Designing a nanobody against H-NS/StpA-binding protein 2

The target is H-NS/StpA-binding protein 2 from Edwardsiella.

Target sequence: MSTIEFLHKFRKVNNSESLEKLFDHLNYSLHDEKEIINMYRAADHRRAELVSGGQLFDLGCVPKEIWHYVV

Starting nanobody sequence, numbered sequentially like the target: QVQLVESGGGLVQAGGSLRLSCAASERTFRFRAMGWFRQAPGKEREFVAAIGWDGDITDYADSVKGRFTISRDNNKNTISLQMNSLKPEDTAVYYCAASKFTGVLRGEGSYDHWGQGTQVTVSS

In silico complex, binder last:
């Protein structure tokens, strides 16, 4: 599963609590290193989207200033 | 159970050097940014240094820049902090931390796993 495919899964939830539950489940269940880093990158991206009030960004297009608010 | 274990702390004279190490037991920590924080008595815990998941990007607090170097060994699942030109002001408990993110961030809130800490004491 690619980064964009994981991002689509994460976009099916709309709050940080649900996102972190899905992330924790995937982190426990995934074993392939390529899938794990792809999932982590998608989670990073989705966390930034949720902090921005749910605004969607293309992969690699999150503005630098947004990362200051991701905690 | 996830565990981060720091080592390498101790007593050193001002101007001396120490090397801290942090061993991660959880296999997925290799995909996380890792950081060092420190807390002196009576002070809030502060950011020291961080390194991204692949080692490409590093960040340092201004107070340690040029003196401290963070590094990681992805094969051993460890991170290290080389501390040179130590000052009495560097005296603190040093904590290893794992970020939720692959990339470096300074805020404590981005780190969800913490070691128990190792004492560094710098005498004048």
């Amino acid at each position: 599963m690619s980064t964009i495919e994981f991002l689509h899964k994460f976009r099916k939830v709309n709050n940080s609590e649900s996102l972190e539950k899905l992330f924790d489940h995937l982190n426990y269940s995934l074993h392939d290193e390529k899938e794990i880093i792809n999932m982590y990158r998608a989670a990073d991206h989705r966390r930034a989207e949720l902090v921005s009030g749910g605004q969607l960004f293309d992969l690699g297009c999150v503005p630098k200033e947004i990362w200051h608010y991701v905690v | 159970q996830v565990q981060l274990v720091e080592s390498g702390g101790g007593l050193v004279q001002a101007g001396g050097s120490l090397r801290l190490s942090c061993a991660a037991s959880e296999r997925t920590f290799r995909f996380r940014a890792m950081g060092w924080f420190r807390q002196a008595p009576g002070k809030e815990r502060e950011f020291v240094a961080a390194i991204g998941w692949d080692g490409d990007i590093t960040d340092y607090a201004d107070s340690v820049k040029g003196r401290f170097t963070i590094s990681r060994d992805n094969n051993k699942n460890t991170i290290s902090l080389q501390m040179n030109s130590l000052k009495p002001e560097d005296t603190a408990v040093y904590y290893c931390a794992a970020s939720k993110f692959t990339g470096v961030l300074r805020g404590e809130g981005s780190y969800d796993h913490w070691g128990q800490g190792t004492q560094v004491t710098v005498s004048s």

All structures and changes in binding described here are predictions, not measurements.

1. The binder's Leu105, in its CDR3 loop, rests against target Trp67, so what comes of changing leucine 105 to aspartate? Predicted affinity falls sharply relative to the starting design, which serves as the reference until a candidate improves on it. No reliable bound arrangement emerges, probably because a small, charged carboxylate is a poor partner for an aromatic ring.

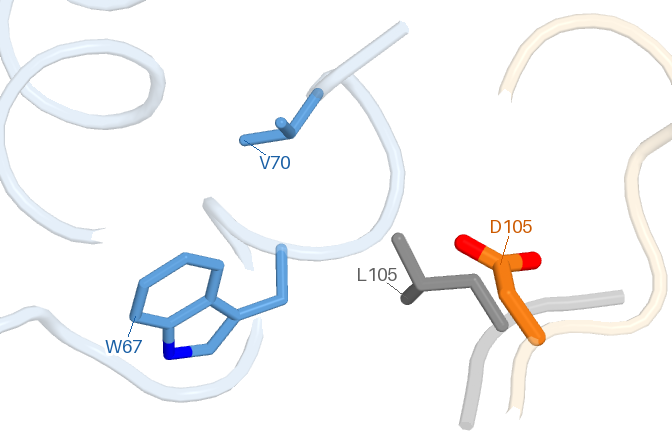
Leucine 105 to aspartate, with the old side chain in gray, the new one in orange, and target Trp67 and Val70 in blue. Here and below, any dashes link polar atoms that lie close in one sampled model; the text follows the consensus of the predictions, so the two can differ.

2. In CDR3, Lys100 hydrogen-bonds through its backbone to target Arg47. What happens on changing lysine 100 to glycine? This is predicted to destabilize the complex greatly, and the binder cannot be placed with confidence. Glycine retains the backbone atoms, so the cost may come from the missing side chain or a looser loop.

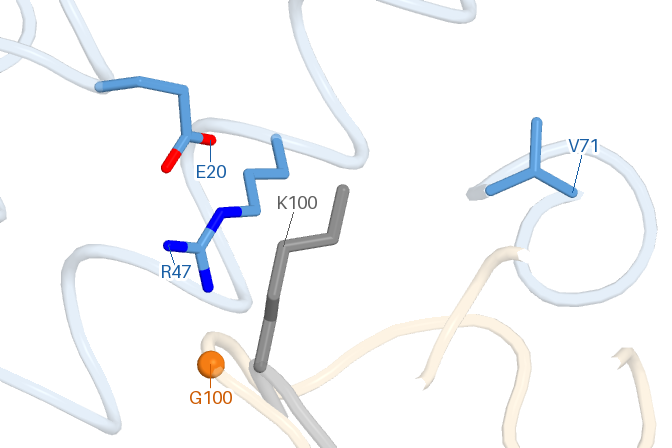
Lysine 100 to glycine, overlaid on the reference pose, near target Glu20, Arg47 and Val71.

3. What about threonine 28 to serine in CDR1, where the threonine touches target Asn27 and Ile36 and hydrogen-bonds to Tyr40? The change is predicted to diminish binding, and the candidate's placement is uncertain. Serine keeps the hydroxyl but lacks the methyl group, which may supply packing or help orient that hydroxyl.

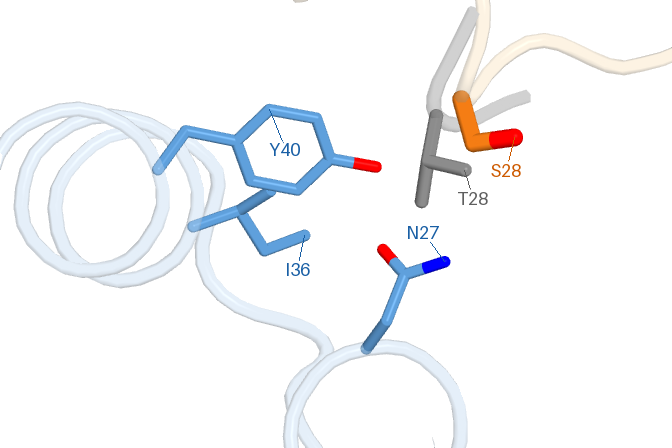
Threonine 28 to serine beside target Asn27, Ile36 and Tyr40.

4. The binder's Phe31, in CDR1, lies against target Glu33, Ile36, Ile37 and Tyr40, while its Phe101, in CDR3, meets target Asp44, Arg47 and Val70. How does phenylalanine 31 to isoleucine fare together with phenylalanine 101 to tyrosine? Predicted affinity falls steeply, leaving no dependable pose. Losing a broad ring or burying a new hydroxyl could each be responsible.

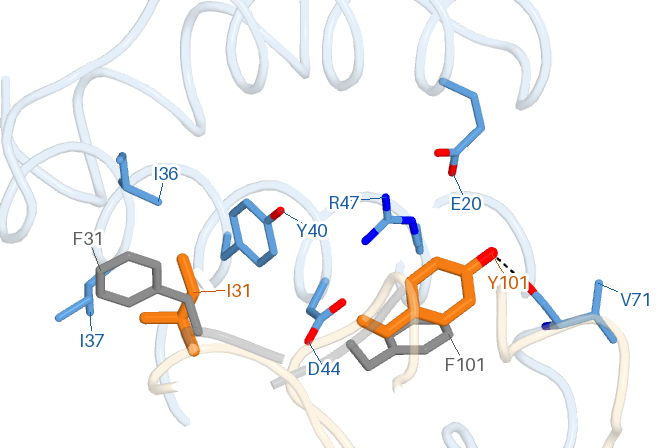
Phenylalanine 31 to isoleucine and phenylalanine 101 to tyrosine, with target residues including Ile36, Tyr40, Asp44 and Arg47.

5. Next to that same Phe101, the binder's Thr102 touches target Tyr40 and hydrogen-bonds to Asp44 through both backbone and side chain. What follows from phenylalanine 101 to methionine with threonine 102 to serine? The pair is predicted to stabilize the complex, and this candidate becomes the reference. Met101 trades target Arg47 for Trp67, and Ser102 keeps the threonine's contacts. The binder's Gly103 gains a backbone hydrogen bond to target Asp44 and its Leu105 reaches target Val70, though its Phe31 loses target Ile37. Slimmer side chains may let the loop settle, but neither change can take sole credit.

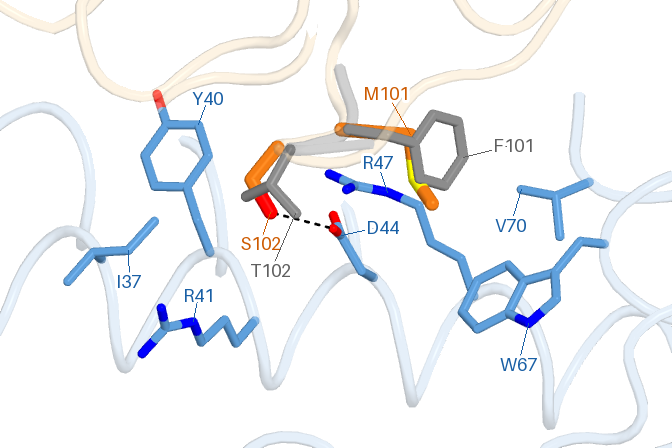
Phenylalanine 101 to methionine and threonine 102 to serine, with target residues including Tyr40, Asp44, Trp67 and Val70.

6. In CDR1, Arg32 now touches and hydrogen-bonds to target Tyr40. What if arginine 32 to tyrosine accompanies lysine 100 to glycine, at the backbone link to target Arg47? The combination is predicted to diminish binding severely, with no trustworthy pose. The glycine was costly alone, so little can be inferred about the tyrosine.

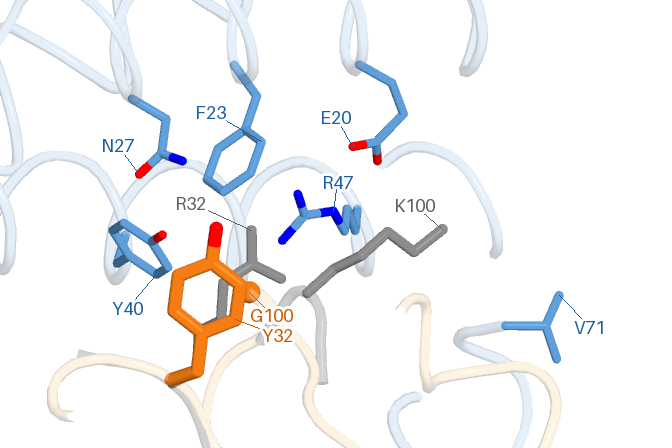
Arginine 32 to tyrosine and lysine 100 to glycine, overlaid on the reference pose, near target Glu20, Tyr40 and Arg47.

7. The binder's Gly103 offers only its backbone hydrogen bond to target Asp44. What does glycine 103 to isoleucine do? Predicted affinity rises, and the change joins the reference. Ile103 lies against target Trp67 in place of that bond. The binder's Phe31 regains target Ile37, while its Arg32 loses the hydrogen bond to target Tyr40. Covering the tryptophan with a nonpolar side chain probably outweighs the lost bonds.

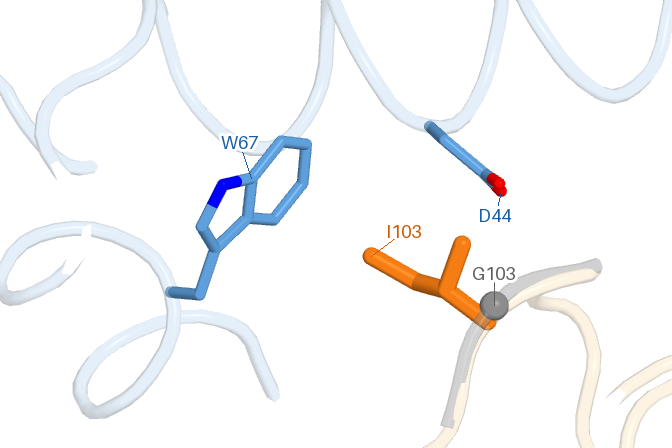
Glycine 103 to isoleucine beside target Asp44 and Trp67.

8. In CDR1, Arg27 hydrogen-bonds to the target backbone at Asn27, Tyr28 and Leu30. The binder's Lys100 now forms a salt bridge with target Glu20, while lying against the like-charged Arg47. How does arginine 27 to leucine combine with lysine 100 to tryptophan? Together they are predicted to destabilize the complex markedly, and the binding geometry is unresolved. Neither new side chain can reproduce the old polar interactions, which may explain the result.

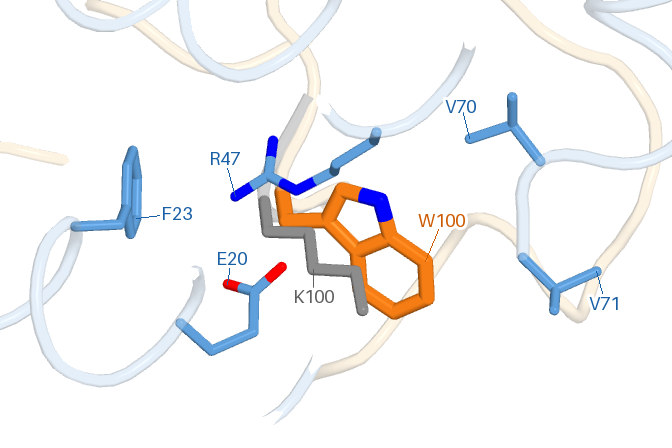
Lysine 100 to tryptophan among target Glu20, Phe23, Arg47, Val70 and Val71.

9. What happens with phenylalanine 31 to histidine, where the binder's ring covers target Glu33, Ile36, Ile37 and Tyr40? Predicted affinity falls a long way, and no clear docking arrangement appears. Histidine is smaller and more polar, so this largely hydrophobic patch seems to need more than aromatic character.

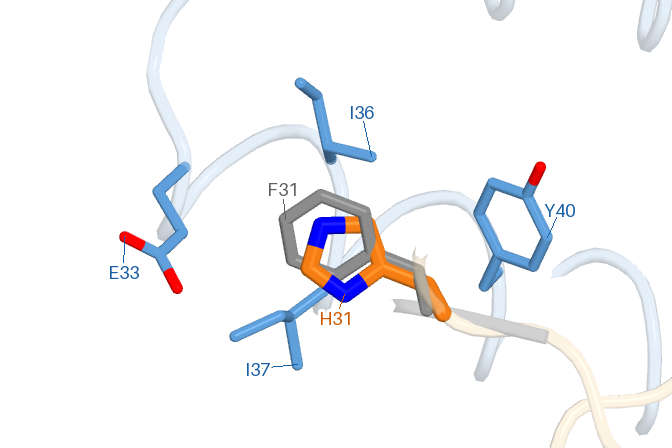
Phenylalanine 31 to histidine beside target Glu33, Ile36, Ile37 and Tyr40.

10. The binder's Met101 now touches target Asp44, Arg47, Trp67 and Val70, and its Ile103 shares Trp67. What results from methionine 101 to phenylalanine with isoleucine 103 to leucine? This is predicted to diminish binding greatly. Leu103 still meets target Trp67, but Phe101 does not, and the binder's Leu105 loses target Val70. All these binder side chains are hydrophobic, so shape probably matters here.

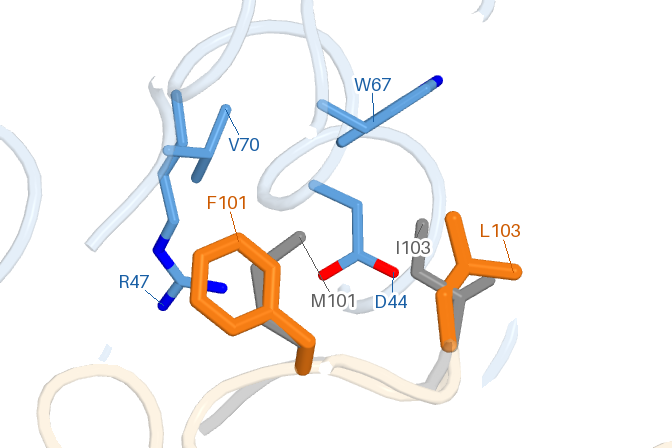
Methionine 101 to phenylalanine and isoleucine 103 to leucine, with target Asp44, Arg47, Trp67 and Val70.

11. The binder's Arg32 leans on target Tyr40, and its Ser110, in CDR3, only grazes target Val70 and Val71. What of arginine 32 to serine plus serine 110 to glycine? Predicted affinity falls heavily, with no settled pose. Lost packing against the tyrosine is a plausible cause, although glycine may also loosen CDR3.

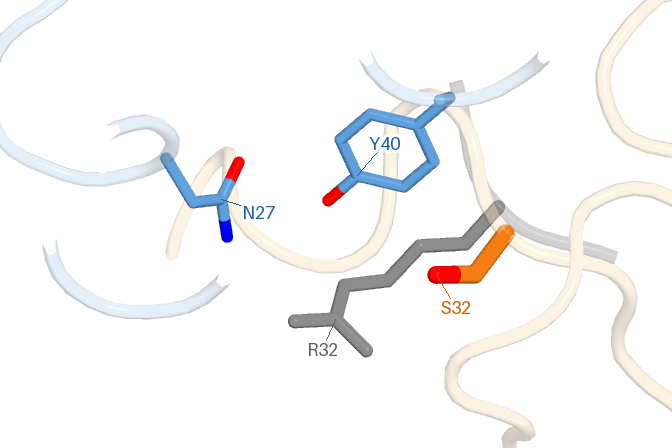
Arginine 32 to serine near target Asn27 and Tyr40.

12. The binder's Leu105 contacts target Trp67 and Val70, while its Gly109 brushes target Val71. How do leucine 105 to tyrosine and glycine 109 to aspartate fare? They are predicted to destabilize the complex substantially. Tyr105 loses target Val70 but keeps Trp67 and adds packing and a hydrogen bond at target His68. Asp109 presses against target Val71, and the binder's Arg32 again hydrogen-bonds to target Tyr40. These contacts, mostly gains, do not explain the outcome.

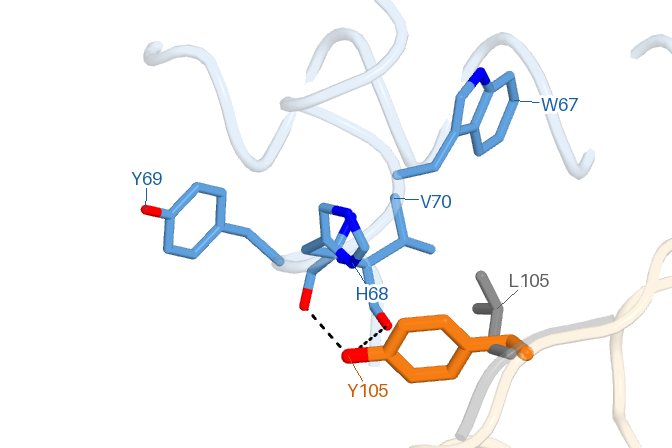
Leucine 105 to tyrosine beside target Trp67, His68, Tyr69 and Val70.

13. In CDR1, Arg30 forms a salt bridge with target Glu33, beside the patch covered by the binder's Phe31. What comes of arginine 30 to serine with phenylalanine 31 to tyrosine? Predicted affinity falls. Tyr31 keeps the ring's partners, whereas Ser30 makes no lasting contact. That suggests the missing salt bridge, though the tyrosine's hydroxyl could contribute.

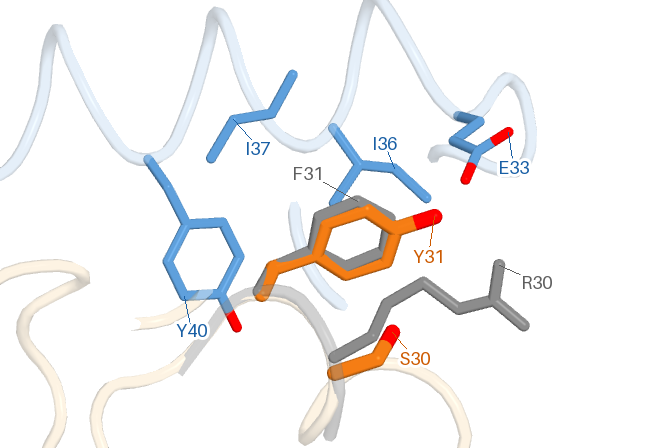
Arginine 30 to serine and phenylalanine 31 to tyrosine, with target Glu33, Ile36, Ile37 and Tyr40.

14. What does lysine 100 to tyrosine do, given that the binder's lysine pairs with target Glu20 and sits against Arg47? It is predicted to diminish binding sharply. Tyr100 preserves the packing and backbone bond with target Arg47 but loses the salt bridge. The binder's Arg27 also loses its bonds to target Asn27 and Tyr28, while its Arg32 gains one to target Tyr40. Lysine's charge or flexibility seems valuable, even beside another positive residue.

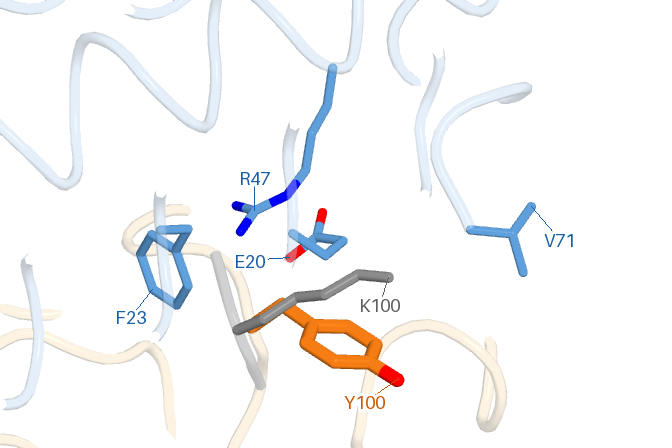
Lysine 100 to tyrosine among target Glu20, Phe23, Arg47 and Val71.

15. With the binder's Leu105 against target Trp67 and Val70, and its Ser110 skimming target Val70 and Val71, what follows from leucine 105 to glutamine plus serine 110 to glycine? The pair is predicted to destabilize the complex. Gln105 makes only glancing contact with the leucine's partners, and Gly110 just reaches target Val71. A polar amide probably covers this nonpolar surface less well, though its effect is not isolated.

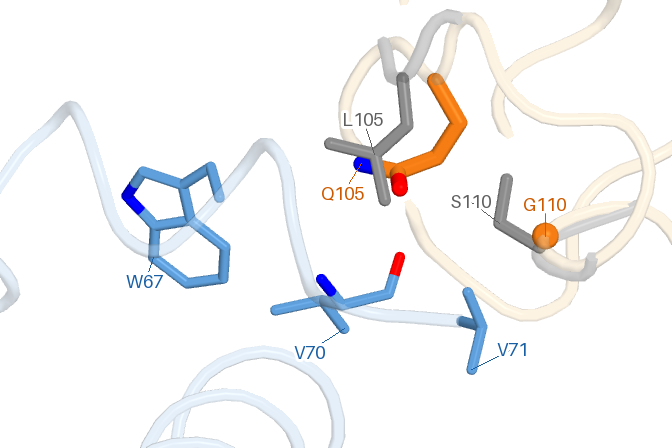
Leucine 105 to glutamine and serine 110 to glycine, with target Trp67, Val70 and Val71.

16. The binder's Ser102 hydrogen-bonds to target Asp44, and its Lys100 engages target Glu20 and Arg47. What about lysine 100 to tryptophan with serine 102 to tyrosine? Predicted affinity falls drastically, and the binder's position is uncertain. Two bulky rings may crowd the loop while removing its polar side-chain interactions.

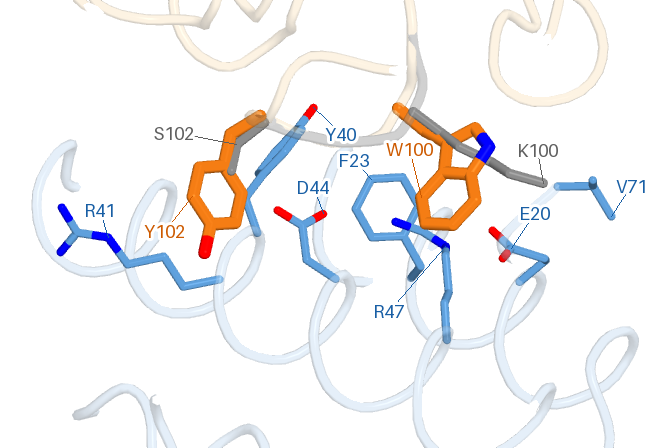
Lysine 100 to tryptophan and serine 102 to tyrosine, overlaid on the reference pose, near target Glu20, Asp44 and Arg47.

17. How does the binder respond to arginine 27 to serine, where the arginine bonds to the target backbone at Asn27, Tyr28 and Leu30? This single change is predicted to diminish binding greatly, without a reliable pose. Serine is probably too short to replace a guanidinium group that can reach several backbone carbonyls.

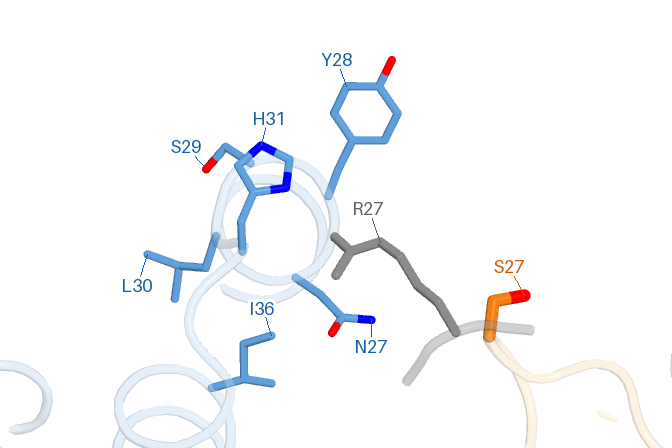
Arginine 27 to serine, with target residues including Asn27, Tyr28 and Leu30.

18. The binder's Arg30 touches and forms a salt bridge with target Glu33, while its Ile57, in CDR2, has no consistent partner. What do arginine 30 to lysine and isoleucine 57 to threonine bring? They are predicted to boost binding, and both enter the reference. Lys30 keeps the arginine's interactions, Thr57 stays without a partner, and the binder's Arg32 recovers its hydrogen bond to target Tyr40. Such similar contacts do not reveal which change helps.

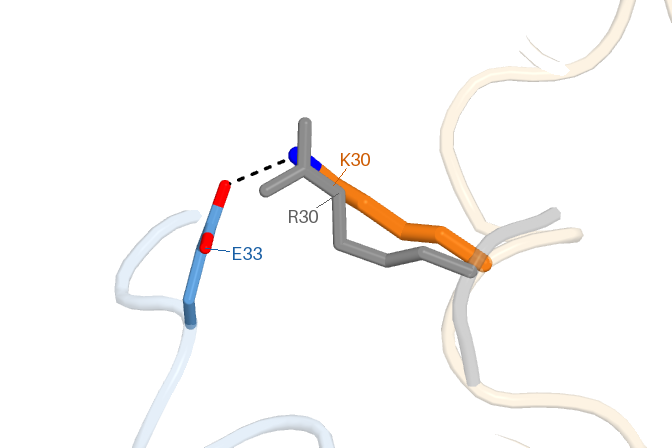
Arginine 30 to lysine beside target Glu33.

19. With the binder's Lys30 paired to target Glu33 and its Ile103 against target Trp67, what happens with lysine 30 to leucine and isoleucine 103 to valine? Predicted affinity falls steeply, and no convincing pose remains. Leucine cannot form the salt bridge and valine offers less surface, so either could contribute.

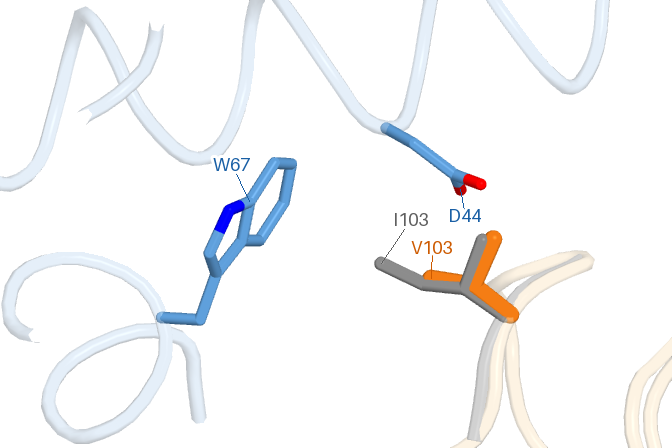
Isoleucine 103 to valine beside target Asp44 and Trp67.

The best design is candidate 18, which carries arginine 30 to lysine, isoleucine 57 to threonine, phenylalanine 101 to methionine, threonine 102 to serine and glycine 103 to isoleucine. Its predicted binding is far better than the starting design's, and its interface is modelled with moderate confidence.

Final sequence: QVQLVESGGGLVQAGGSLRLSCAASERTFKFRAMGWFRQAPGKEREFVAAIGWDGDTTDYADSVKGRFTISRDNNKNTISLQMNSLKPEDTAVYYCAASKMSIVLRGEGSYDHWGQGTQVTVSS

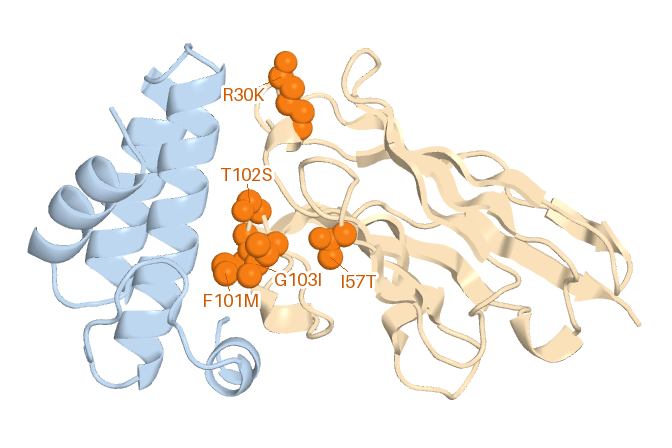
The whole final complex, with the target in pale blue, the binder in pale orange and the side chains that differ from the start as orange spheres.

In CDR1, the predictions favor arginine at binder position 27 to reach the target backbone, and threonine at 28 to bond with target Asn27 and Tyr40. They favor a positive side chain at 30 facing target Glu33, and phenylalanine at 31 over target Ile36, Ile37 and Tyr40. The binder's Arg32 and its untested Trp53 add packing against target Tyr40 and Ile37, respectively.

In CDR3, they favor lysine at 100, which in the final model contacts target Arg47 and the backbone of target Val71, no longer pairing with Glu20. A small hydroxyl side chain at binder position 102 suits target Asp44. Nonaromatic hydrophobic side chains, here the binder's Met101, Ile103 and Leu105, suit the target surface around Trp67 and Val70.

The predictions argue against shortening the binder's Arg27 or Thr28, replacing its Lys100, or putting histidine at 31 or aspartate at 105. Less certainly, because the changes came in pairs, they discourage a neutral residue at 30 and aromatic rings at 101, 102 or 105. Matching this target's shape and chemistry appears to matter more than simply adding contacts.